Scientist: The target is an LpdD-like chaperone-like domain-containing protein from Clostridia.

Target sequence: METDNFWEIKKKLTFTEICVEVRRLGDDYHILVSGGECPHIGCTVLAIPRPSLDGSGKMSSTASVLNVTGHKDEEVCRYLAEKVSAGKKTTVVCTGGIHMDGITKEQIAEIVEAMRIIAGEIVDK

Starting nanobody, numbered sequentially along the chain: QVQLVESGGGLVQVGGSLRLSCVVSGSIGSNNYLGWYRQAPGKRREMVADINSKGEAEYAGSVKGRFTISRDNAKKTSYLQMNNVKPEDTGVYYCRLLDYNRYWGQGTQVTVSS

Structure prediction before any mutation:
């Protein structure tokens, strides 16, 4: 069920479907990412917005990462948490992961592009 | 301690104008964002506009062309100029400061009447 405080984004790739569930908690966001052969929690990332240290005036974020499995789930969860935290200028927690045995370079590229699109959809909503 | 105090809220007629001010007291980082958010009855608090320390602003689509955010760094003050107001602009307007921390003001009521 979708509401102003909860919705899903699904992206179908050539080899799997990615599901990203977004929940508002006050001004903050909790994001659950799943996909691949065996959905699981491989990573938890807390992202806090920070004005960029390079003096550009742009918003960035600082991430704290708790890995359960391997660093590839970290890259997905960290990307979403960091991008949404910077874009929404608020605290974000992202959990989950995408598991695929024998993933190819082309499949990784599909995931990266999907994450870019999904992050944009969350920030723009 | 950092404190934010909003002022300038009140009753305004449809099509009218109103200017909100937010004064920041206390020590704040030089690289920060000052923003205005609003909460209508029964709705979640949503961004209206924000402005970084260099004066670069962003706006919600619903207020682009009608509202202008500005800031005076020497006075540690942000302003929201609300022009051509509509009934949907009614709500409590909150000032927010974001540096390494998030700070909120108490809010000021804006009511748009016909």
């Amino acid at each position: 069920m979708e509401t102003d405080n909860f919705w899903e984004i699904k992206k179908k790739l050539t080899f799997t479907e990615i599901c990203v569930e977004v929940r508002r908690l006050g001004d903050d966001y909790h994001i659950l990412v799943s996909g691949g052969e065996c959905p699981h929690i491989g990573c938890t990332v807390l992202a806090i917005p920070r004005p960029s240290l390079d003096g550009s005036g742009k918003m960035s974020s600082t991430a704290s990462v708790l890995n359960v499995t391997g660093h590839k789930d970290e890259e997905v969860c960290r990307y979403l948490a960091e991008k949404v935290s910077a874009g929404k200028k608020t605290t974000v927690v992202c959990t989950g992961g995408i598991h695929m045995d024998g993933i190819t370079k082309e499949q990784i590229a599909e995931i990266v592009e999907a994450m870019r699109i999904i992050a944009g959809e969350i920030v723009d909503k | 301690q950092v404190q934010l105090v909003e002022s300038g809220g009140g009753l305004v007629q449809v099509g009218g104008s109103l200017r909100l001010s937010c004064v920041v007291s206390g020590s704040i980082g030089s690289n920060n964002y000052l923003g205005w958010y609003r909460q209508a009855p029964g709705k979640r608090r949503e961004m209206v506009a924000d402005i970084n320390s260099k004066g670069e602003a962003e706006y919600a689509g619903s207020v682009k062309g009608r509202f202008t955010i500005s800031r005076d760094n020497a006075k540690k003050t942000s302003y929201l100029q609300m022009n051509n107001v509509k009934p949907e602009d009614t709500g409590v307007y909150y000032c927010r400061l974001l540096d390494y921390n998030r700070y909120w003001g108490q809010g000021t009521q804006v009511t748009v009447s016909s």

Colleague: Every structure and binding effect here is computed, not measured.

Scientist: The first round is N31F/Y100H. The binder's N31, in CDR1, rests on target P51 and hydrogen-bonds to the backbone of target S52, while its Y100, in CDR3, lies against target R50. Does the pair improve binding?

Colleague: No, predicted binding stays about the same. F31 leans on target G55 instead, and H100 finds no steady partner. The original contacts may be modest contributors, or the new one may offset their loss. The starting design remains the incumbent.

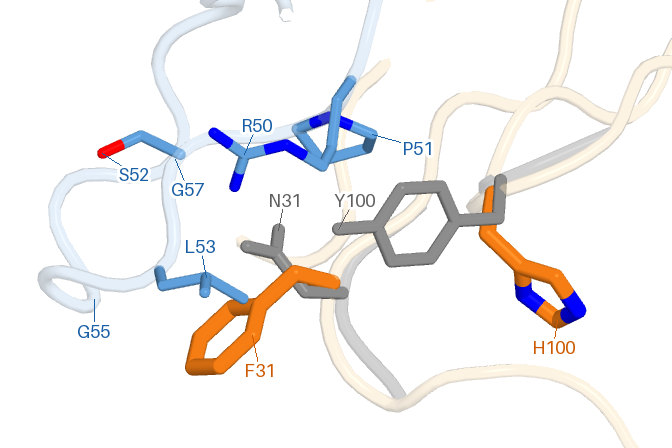
N31F/Y100H near target R50, P51, S52 and G55, with old side chains in gray, new ones in orange and target residues in blue. Each close-up shows one of several predicted models, with close polar atoms joined by dashes; some don't hold up in repeat predictions, and the text doesn't count them.

Scientist: In CDR2, the binder's N52 hydrogen-bonds to the backbone of target G57. How would you rate N52Q for affinity?

Colleague: Negative, most likely, and the variant has no reliable predicted pose. Glutamine keeps the amide but adds a methylene, so I infer that this backbone bond needs asparagine's shorter reach.

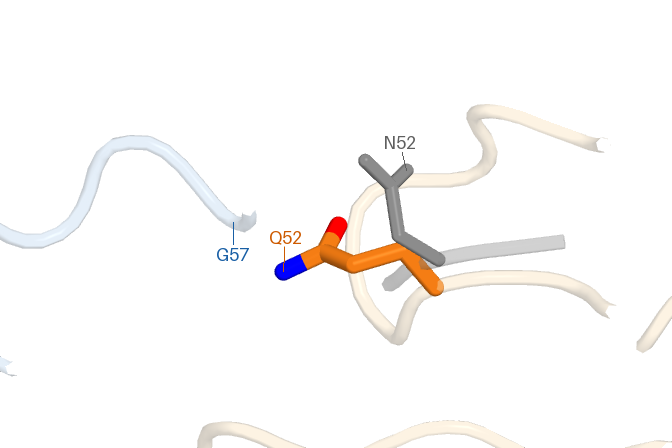
N52Q beside target G57.

Scientist: Next is Y100F/R102N, both in CDR3. Y100 lies on target R50, and R102 forms a salt bridge with target D28 and a hydrogen bond with target T90. Tighter, looser or the same?

Colleague: Looser, by prediction, with no dependable binding geometry. Asparagine lacks the charge and length for that salt bridge, which is a plausible cause, but the tyrosine's hydroxyl disappears at the same time.

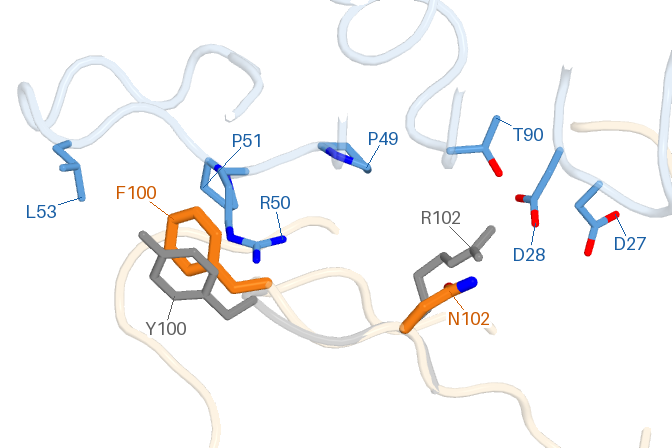
Y100F/R102N laid onto the earlier design's pose, near target D28, R50 and T90.

Scientist: Does N31S/E58W help? N31 contacts target P51 and S52, and the binder's E58, in CDR2, forms a salt bridge with target K89.

Colleague: No, computed binding hardly moves. Serine's hydroxyl keeps the bond to the target's S52 backbone, while W58 makes no lasting contact. That salt bridge seems dispensable here, perhaps because the binder's D50 also pairs with target K89.

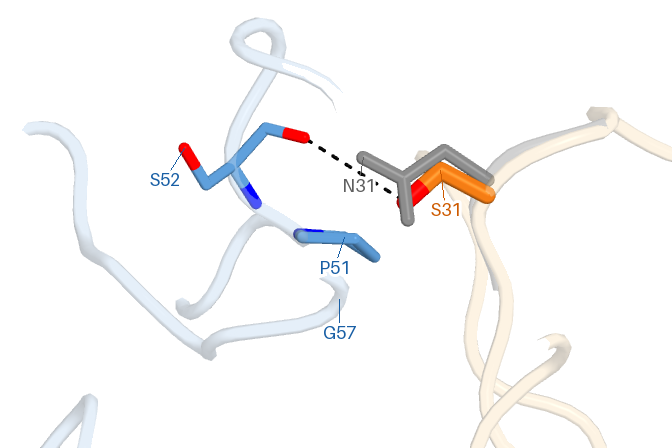
N31S beside target P51 and S52.

Scientist: Rate N31I/L98D/D99Y. Besides N31 at target P51 and S52, this replaces CDR3's L98, which packs against target P49, M59 and K89, and D99, which only grazes target R50 and P51.

Colleague: Probably negative, and the modelled pose is uncertain. Putting a carboxylate against proline and methionine could cost desolvation energy while sacrificing leucine's nonpolar contact. The other substitutions may contribute too.

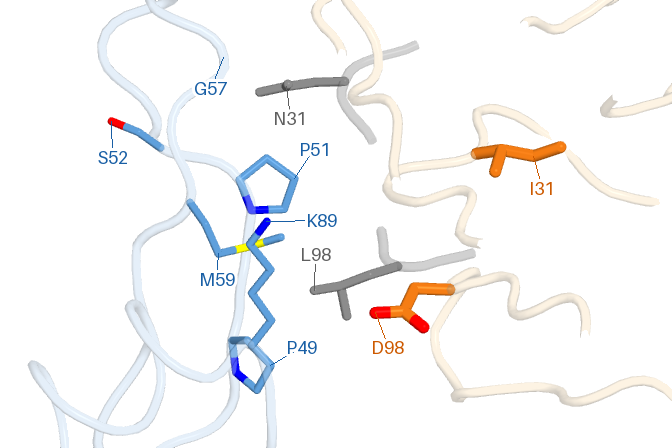
L98D and N31I among target P49, P51, S52, M59 and K89.

Scientist: What is the verdict on N31V/K54T? N31 bonds to the backbone of target S52. CDR2's K54 bonds to the backbone of target G55 and rests on target S56.

Colleague: Looser is the prediction, without a trustworthy pose. Valine has no side-chain hydrogen-bonding group, and threonine is much shorter than lysine, so the hold on this target loop may suffer. Since position 31 accepted phenylalanine earlier, I suspect K54T more, though nothing isolates it.

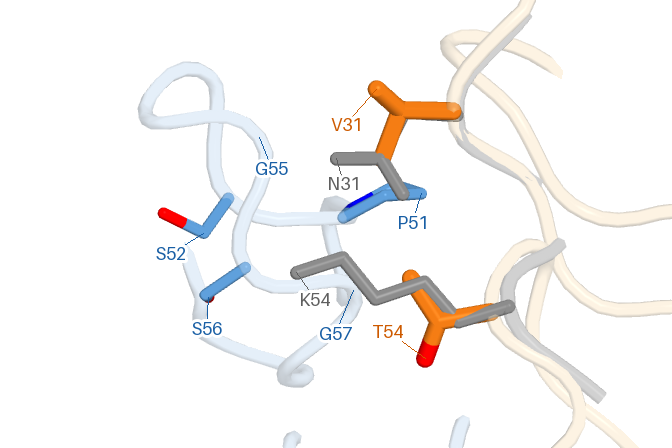
N31V/K54T along target S52, G55 and S56.

Scientist: Now L98Y alone, replacing the leucine against target P49, M59 and K89. Does it bind better?

Colleague: No, it is predicted to bind worse, and no clear pose emerges. Tyrosine's shape or its polar tip may suit this largely nonpolar patch poorly, but there are no contacts to settle that. The starting design is still the incumbent.

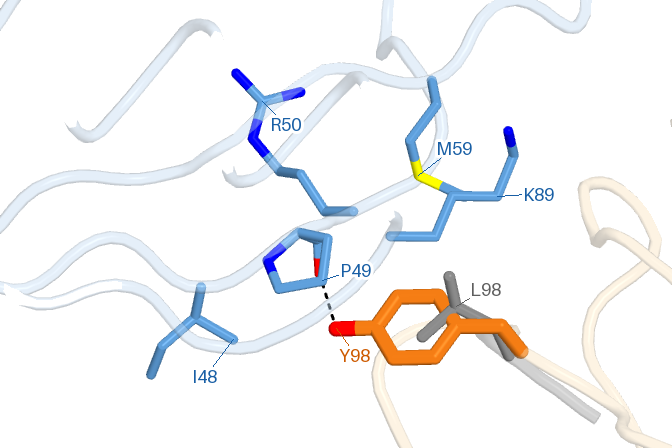
L98Y facing target P49, M59 and K89.

Scientist: CDR1's Y33 hydrogen-bonds to the backbone at target G57 and M59, and packs against target M59 and K89. Is Y33E positive, negative or null?

Colleague: Positive, most likely. In the model, E33 gives up the backbone bonds but still touches target M59 and K89, and adds a salt bridge to that lysine. The charge pairing probably outweighs the losses, even though the binder's D50 stops packing on target K89 and its R96 now sits near that like charge. Y33E becomes the incumbent.

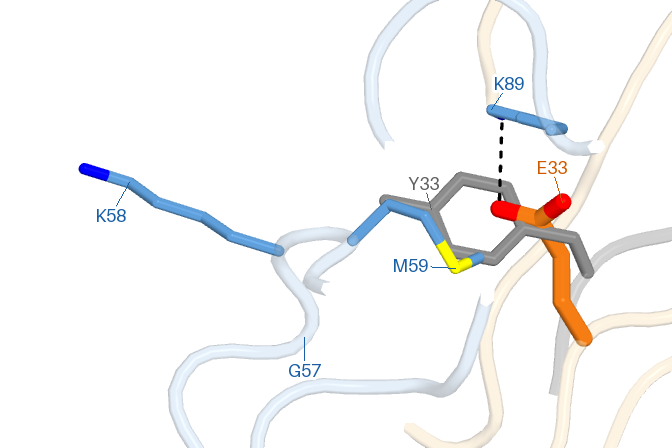
Y33E near target G57, M59 and K89.

Scientist: On that background, judge Y100M/R102L. Y100 lies on target R50, while R102 pairs with target D28 and both bonds to and rests on target T90.

Colleague: Much looser in the prediction, with no convincing pose. The pair removes an aromatic face next to an arginine and a positive charge next to an aspartate. Either could matter, and purely nonpolar replacements supply neither.

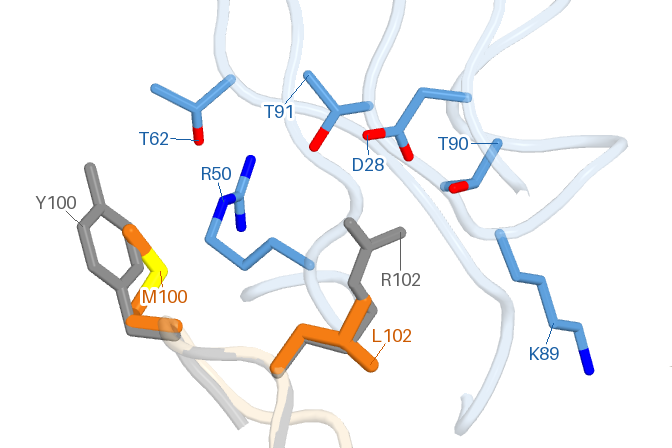
Y100M/R102L laid onto the earlier design's pose, near target D28, R50 and T90.

Scientist: Does E33W/L98W/Y100N strengthen binding? E33 touches target M59 and pairs with target K89, L98 now rests on target P49 and M59, and Y100 on target R50.

Colleague: No, predicted binding falls sharply, and the pose is unresolved. A salt bridge and the ring at 100 go while two bulky indoles arrive. This round cannot tell us which change is responsible.

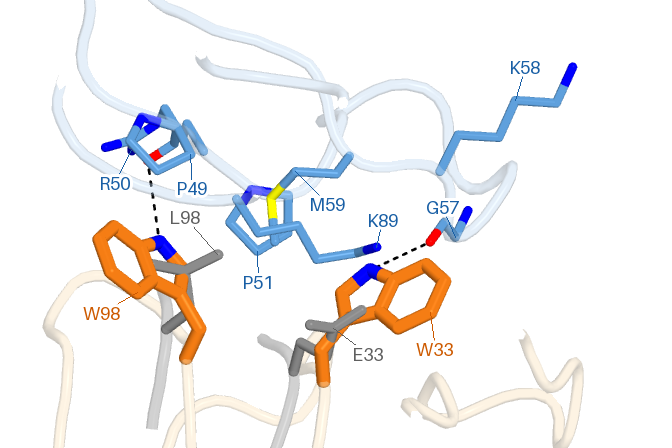
L98W and E33W around target P49, P51, M59 and K89.

Scientist: How do you rate L34M/L98W? CDR1's L34 has no steady contact with the target, and L98 sits on target P49 and M59.

Colleague: Positive, according to the prediction. W98 spreads across target P49, P51, M59 and K89, and hydrogen-bonds to that lysine's backbone. The binder's R102 trades target D28 and T90 for packing on target I48 and P49, and its R96 no longer has the like-charge contact with target K89.

An indole offers a broad face and an NH donor, in a geometry that tyrosine presumably cannot match. M34 makes no steady contact, so W98 is the likelier cause, though an indirect effect remains possible. Both join E33 in the incumbent.

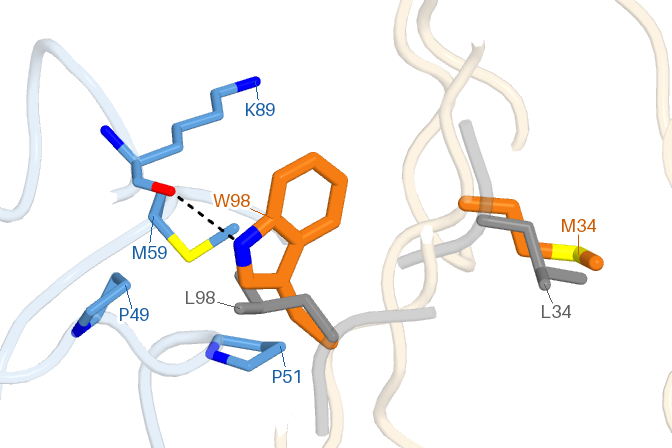
L98W/L34M, with target P49, P51, M59 and K89.

Scientist: Give a verdict on N52L/W98F. N52 touches target G57 and bonds to its backbone. W98 covers target P49, P51, M59 and K89, with its own backbone bond.

Colleague: Far looser, as computed, and no pose is well supported. Neither new side chain can hydrogen-bond, and phenylalanine covers less surface than tryptophan. Both losses could count.

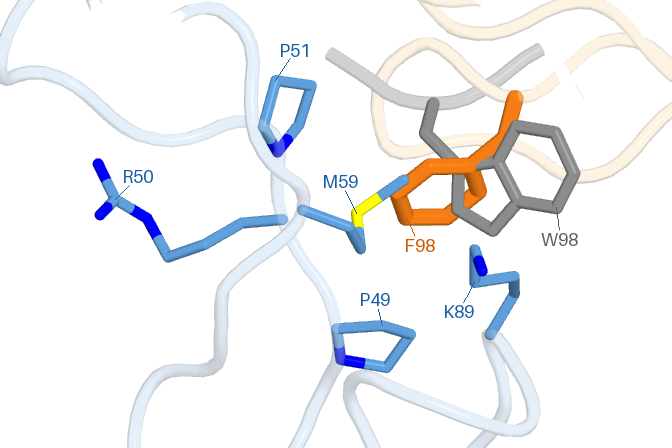
W98F against target P49, P51, M59 and K89.

Scientist: Does E33W/D50V/A57P improve things? E33 touches target M59 and forms a salt bridge with target K89. In CDR2, D50 packs and pairs with that same lysine, while A57 has no steady target contact.

Colleague: Yes, predicted binding goes up. W33 packs against target P51, K58, M59 and K89 and bonds to the backbone of target G57. V50 rests on target K89, and the binder's K54 regains its bond to target G55. P57 has no steady partner, though it might stiffen CDR2.

Broad packing, including against the lysine's hydrocarbon stem, appears to repay the lost salt bridges, but no substitution earns sole credit. All three enter the incumbent. Since W33 and W98 coexist here, their earlier setback may reflect Y100N or the different residues at 34, 50 and 57.

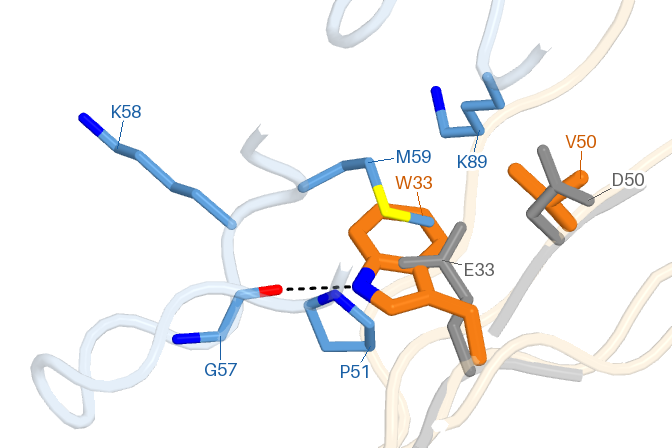
E33W and D50V beside target P51, G57, K58, M59 and K89.

Scientist: Rate W33K/W98L. Both tryptophans touch target P51, M59 and K89, and they bond to the backbone at target G57 and K89, respectively.

Colleague: Strongly negative, most likely, with no credible modelled pose. Both broad rings vanish, and K33 would bring a positive charge toward target K58 and K89. Lost packing and repulsion are both reasonable explanations.

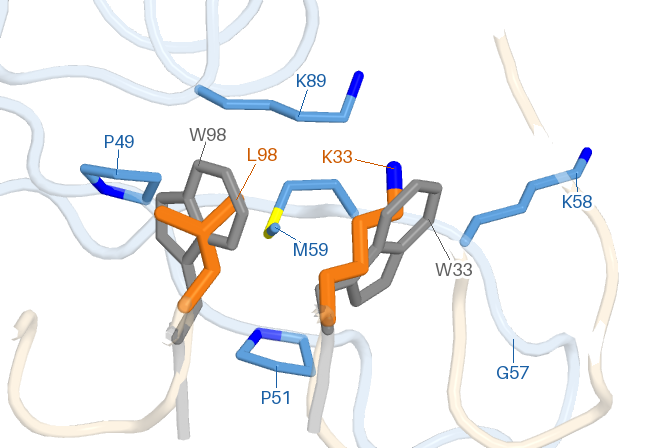
W33K/W98L laid onto the earlier design's pose, near target P51, K58, M59 and K89.

Scientist: Tighter, looser or the same for N52P/R96Q? N52 bonds to and touches target G57, while CDR3's R96 only brushes target K89.

Colleague: The prediction is much looser. P52 still touches target G57 but loses the hydrogen bond, and Q96 has no steady contact. The binder's N31, W33 and K54 also lose their bonds to the backbone at target S52, G57 and G55. Its W98 gains target I48 and its R102 recovers target D28 and T90, apparently without compensating. I infer that N52 helps organize the surrounding bonds, although R96Q may share the blame.

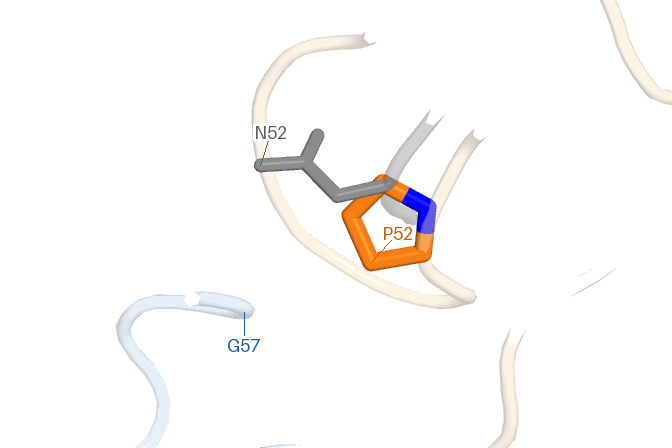
N52P beside target G57.

Scientist: Does E56Y/E58N/Y100F raise affinity? CDR2's E56 skims target S56, E58 pairs with target K89, and Y100 lies on target R50.

Colleague: No, it is expected to bind far worse, and its placement is uncertain. Removing E58 was tolerated earlier, but with the binder's acids at 33 and 50 gone, it is now the only salt-bridge partner of target K89. That might make it more valuable, though the other changes cannot be excluded.

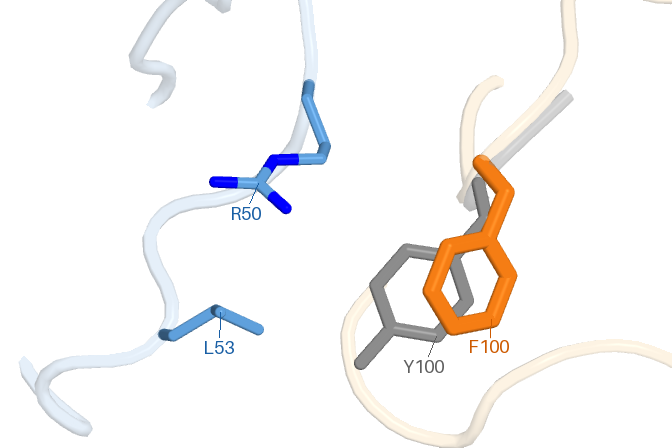
Y100F laid onto the earlier design's pose, beside target R50 and L53.

Scientist: What rating for W33T/W98L? Again these replace the rings sharing target P51, M59 and K89, along with their backbone bonds.

Colleague: Very negative, by prediction. T33 touches only target M59. L98 reaches target P49, R50, P51 and M59, but neither keeps a backbone bond or contact with target K89. The binder's R96 bonds to that lysine's backbone instead, and its R102 leaves target I48 for target D28 and T91. With no charge added this time, losing the indoles looks costly in itself.

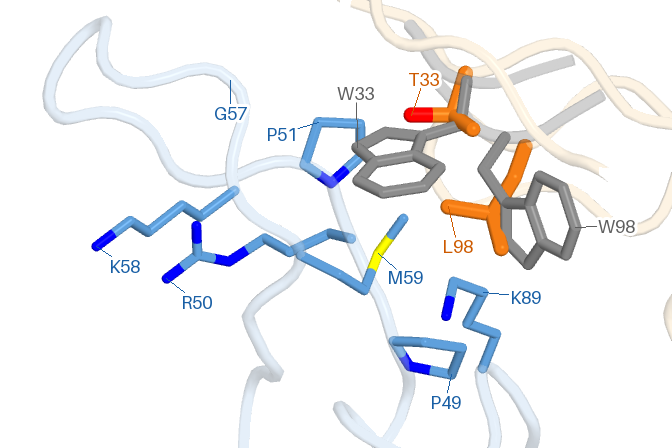
W98L/W33T among target P49, R50, P51, M59 and K89.

Scientist: And the verdict on V50F/R96F/D99P? V50 packs on target K89, R96 scarcely reaches it, and D99 lightly touches target R50 and P51.

Colleague: Much looser in the computation, with no settled pose. Two phenyl rings might crowd the space around target K89, or proline might distort CDR3. The contacts cannot distinguish these possibilities, and the incumbent stays.

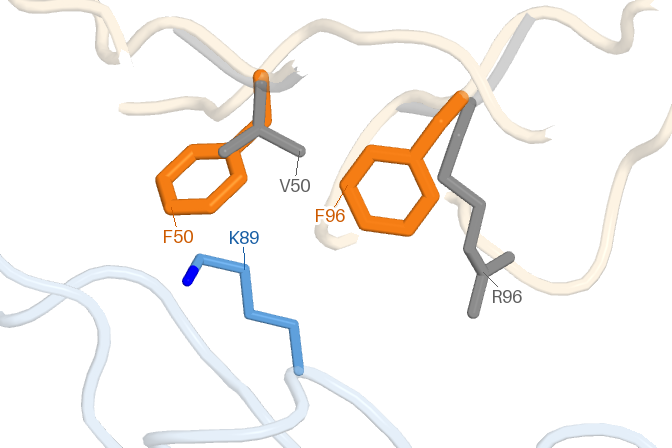
V50F and R96F laid onto the earlier design's pose, around target K89.

Scientist: Which design is best overall?

Colleague: The one carrying Y33W/L34M/D50V/A57P/L98W. It is predicted to bind far better than the start, with a confidently modelled interface.

Its sequence is: QVQLVESGGGLVQVGGSLRLSCVVSGSIGSNNWMGWYRQAPGKRREMVAVINSKGEPEYAGSVKGRFTISRDNAKKTSYLQMNNVKPEDTGVYYCRLWDYNRYWGQGTQVTVSS

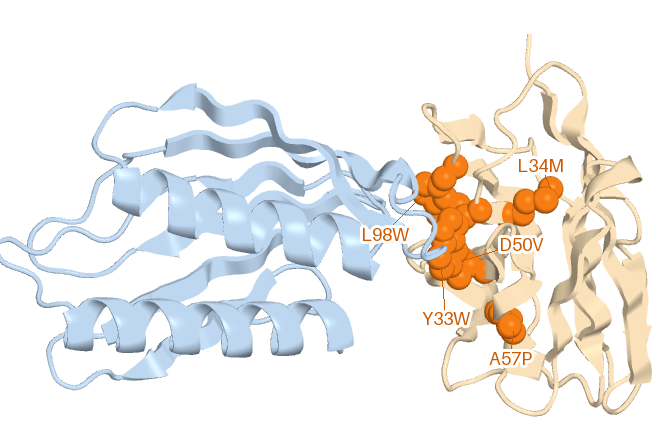
The whole final complex, with the target pale blue, the binder pale orange and side chains that differ from the start as orange spheres.

Scientist: So what does this target want from a binder?

Colleague: The predictions favor tryptophans at binder positions 33 and 98, together covering target P49, P51, M59 and K89 while bonding to exposed backbone. Around target K89, they favor a compact valine at 50 with a glutamate retained at 58. Along the target's loop from S52 to G57, the preferred design uses hydrogen-bonding side chains: N52, which even glutamine fails to replace, K54 and the more tolerant position 31. The binder's Y100 against target R50 and R102 against target I48 and P49 are worth keeping, though neither was changed alone. Its framework R45 pairs with target D27, a contact left untested.

The predictions argue against shrinking both tryptophans, placing tyrosine at 98 or disturbing N52. With less certainty, they also disfavor an acid at 98, a positive charge at 33 and phenyl rings at 50 and 96.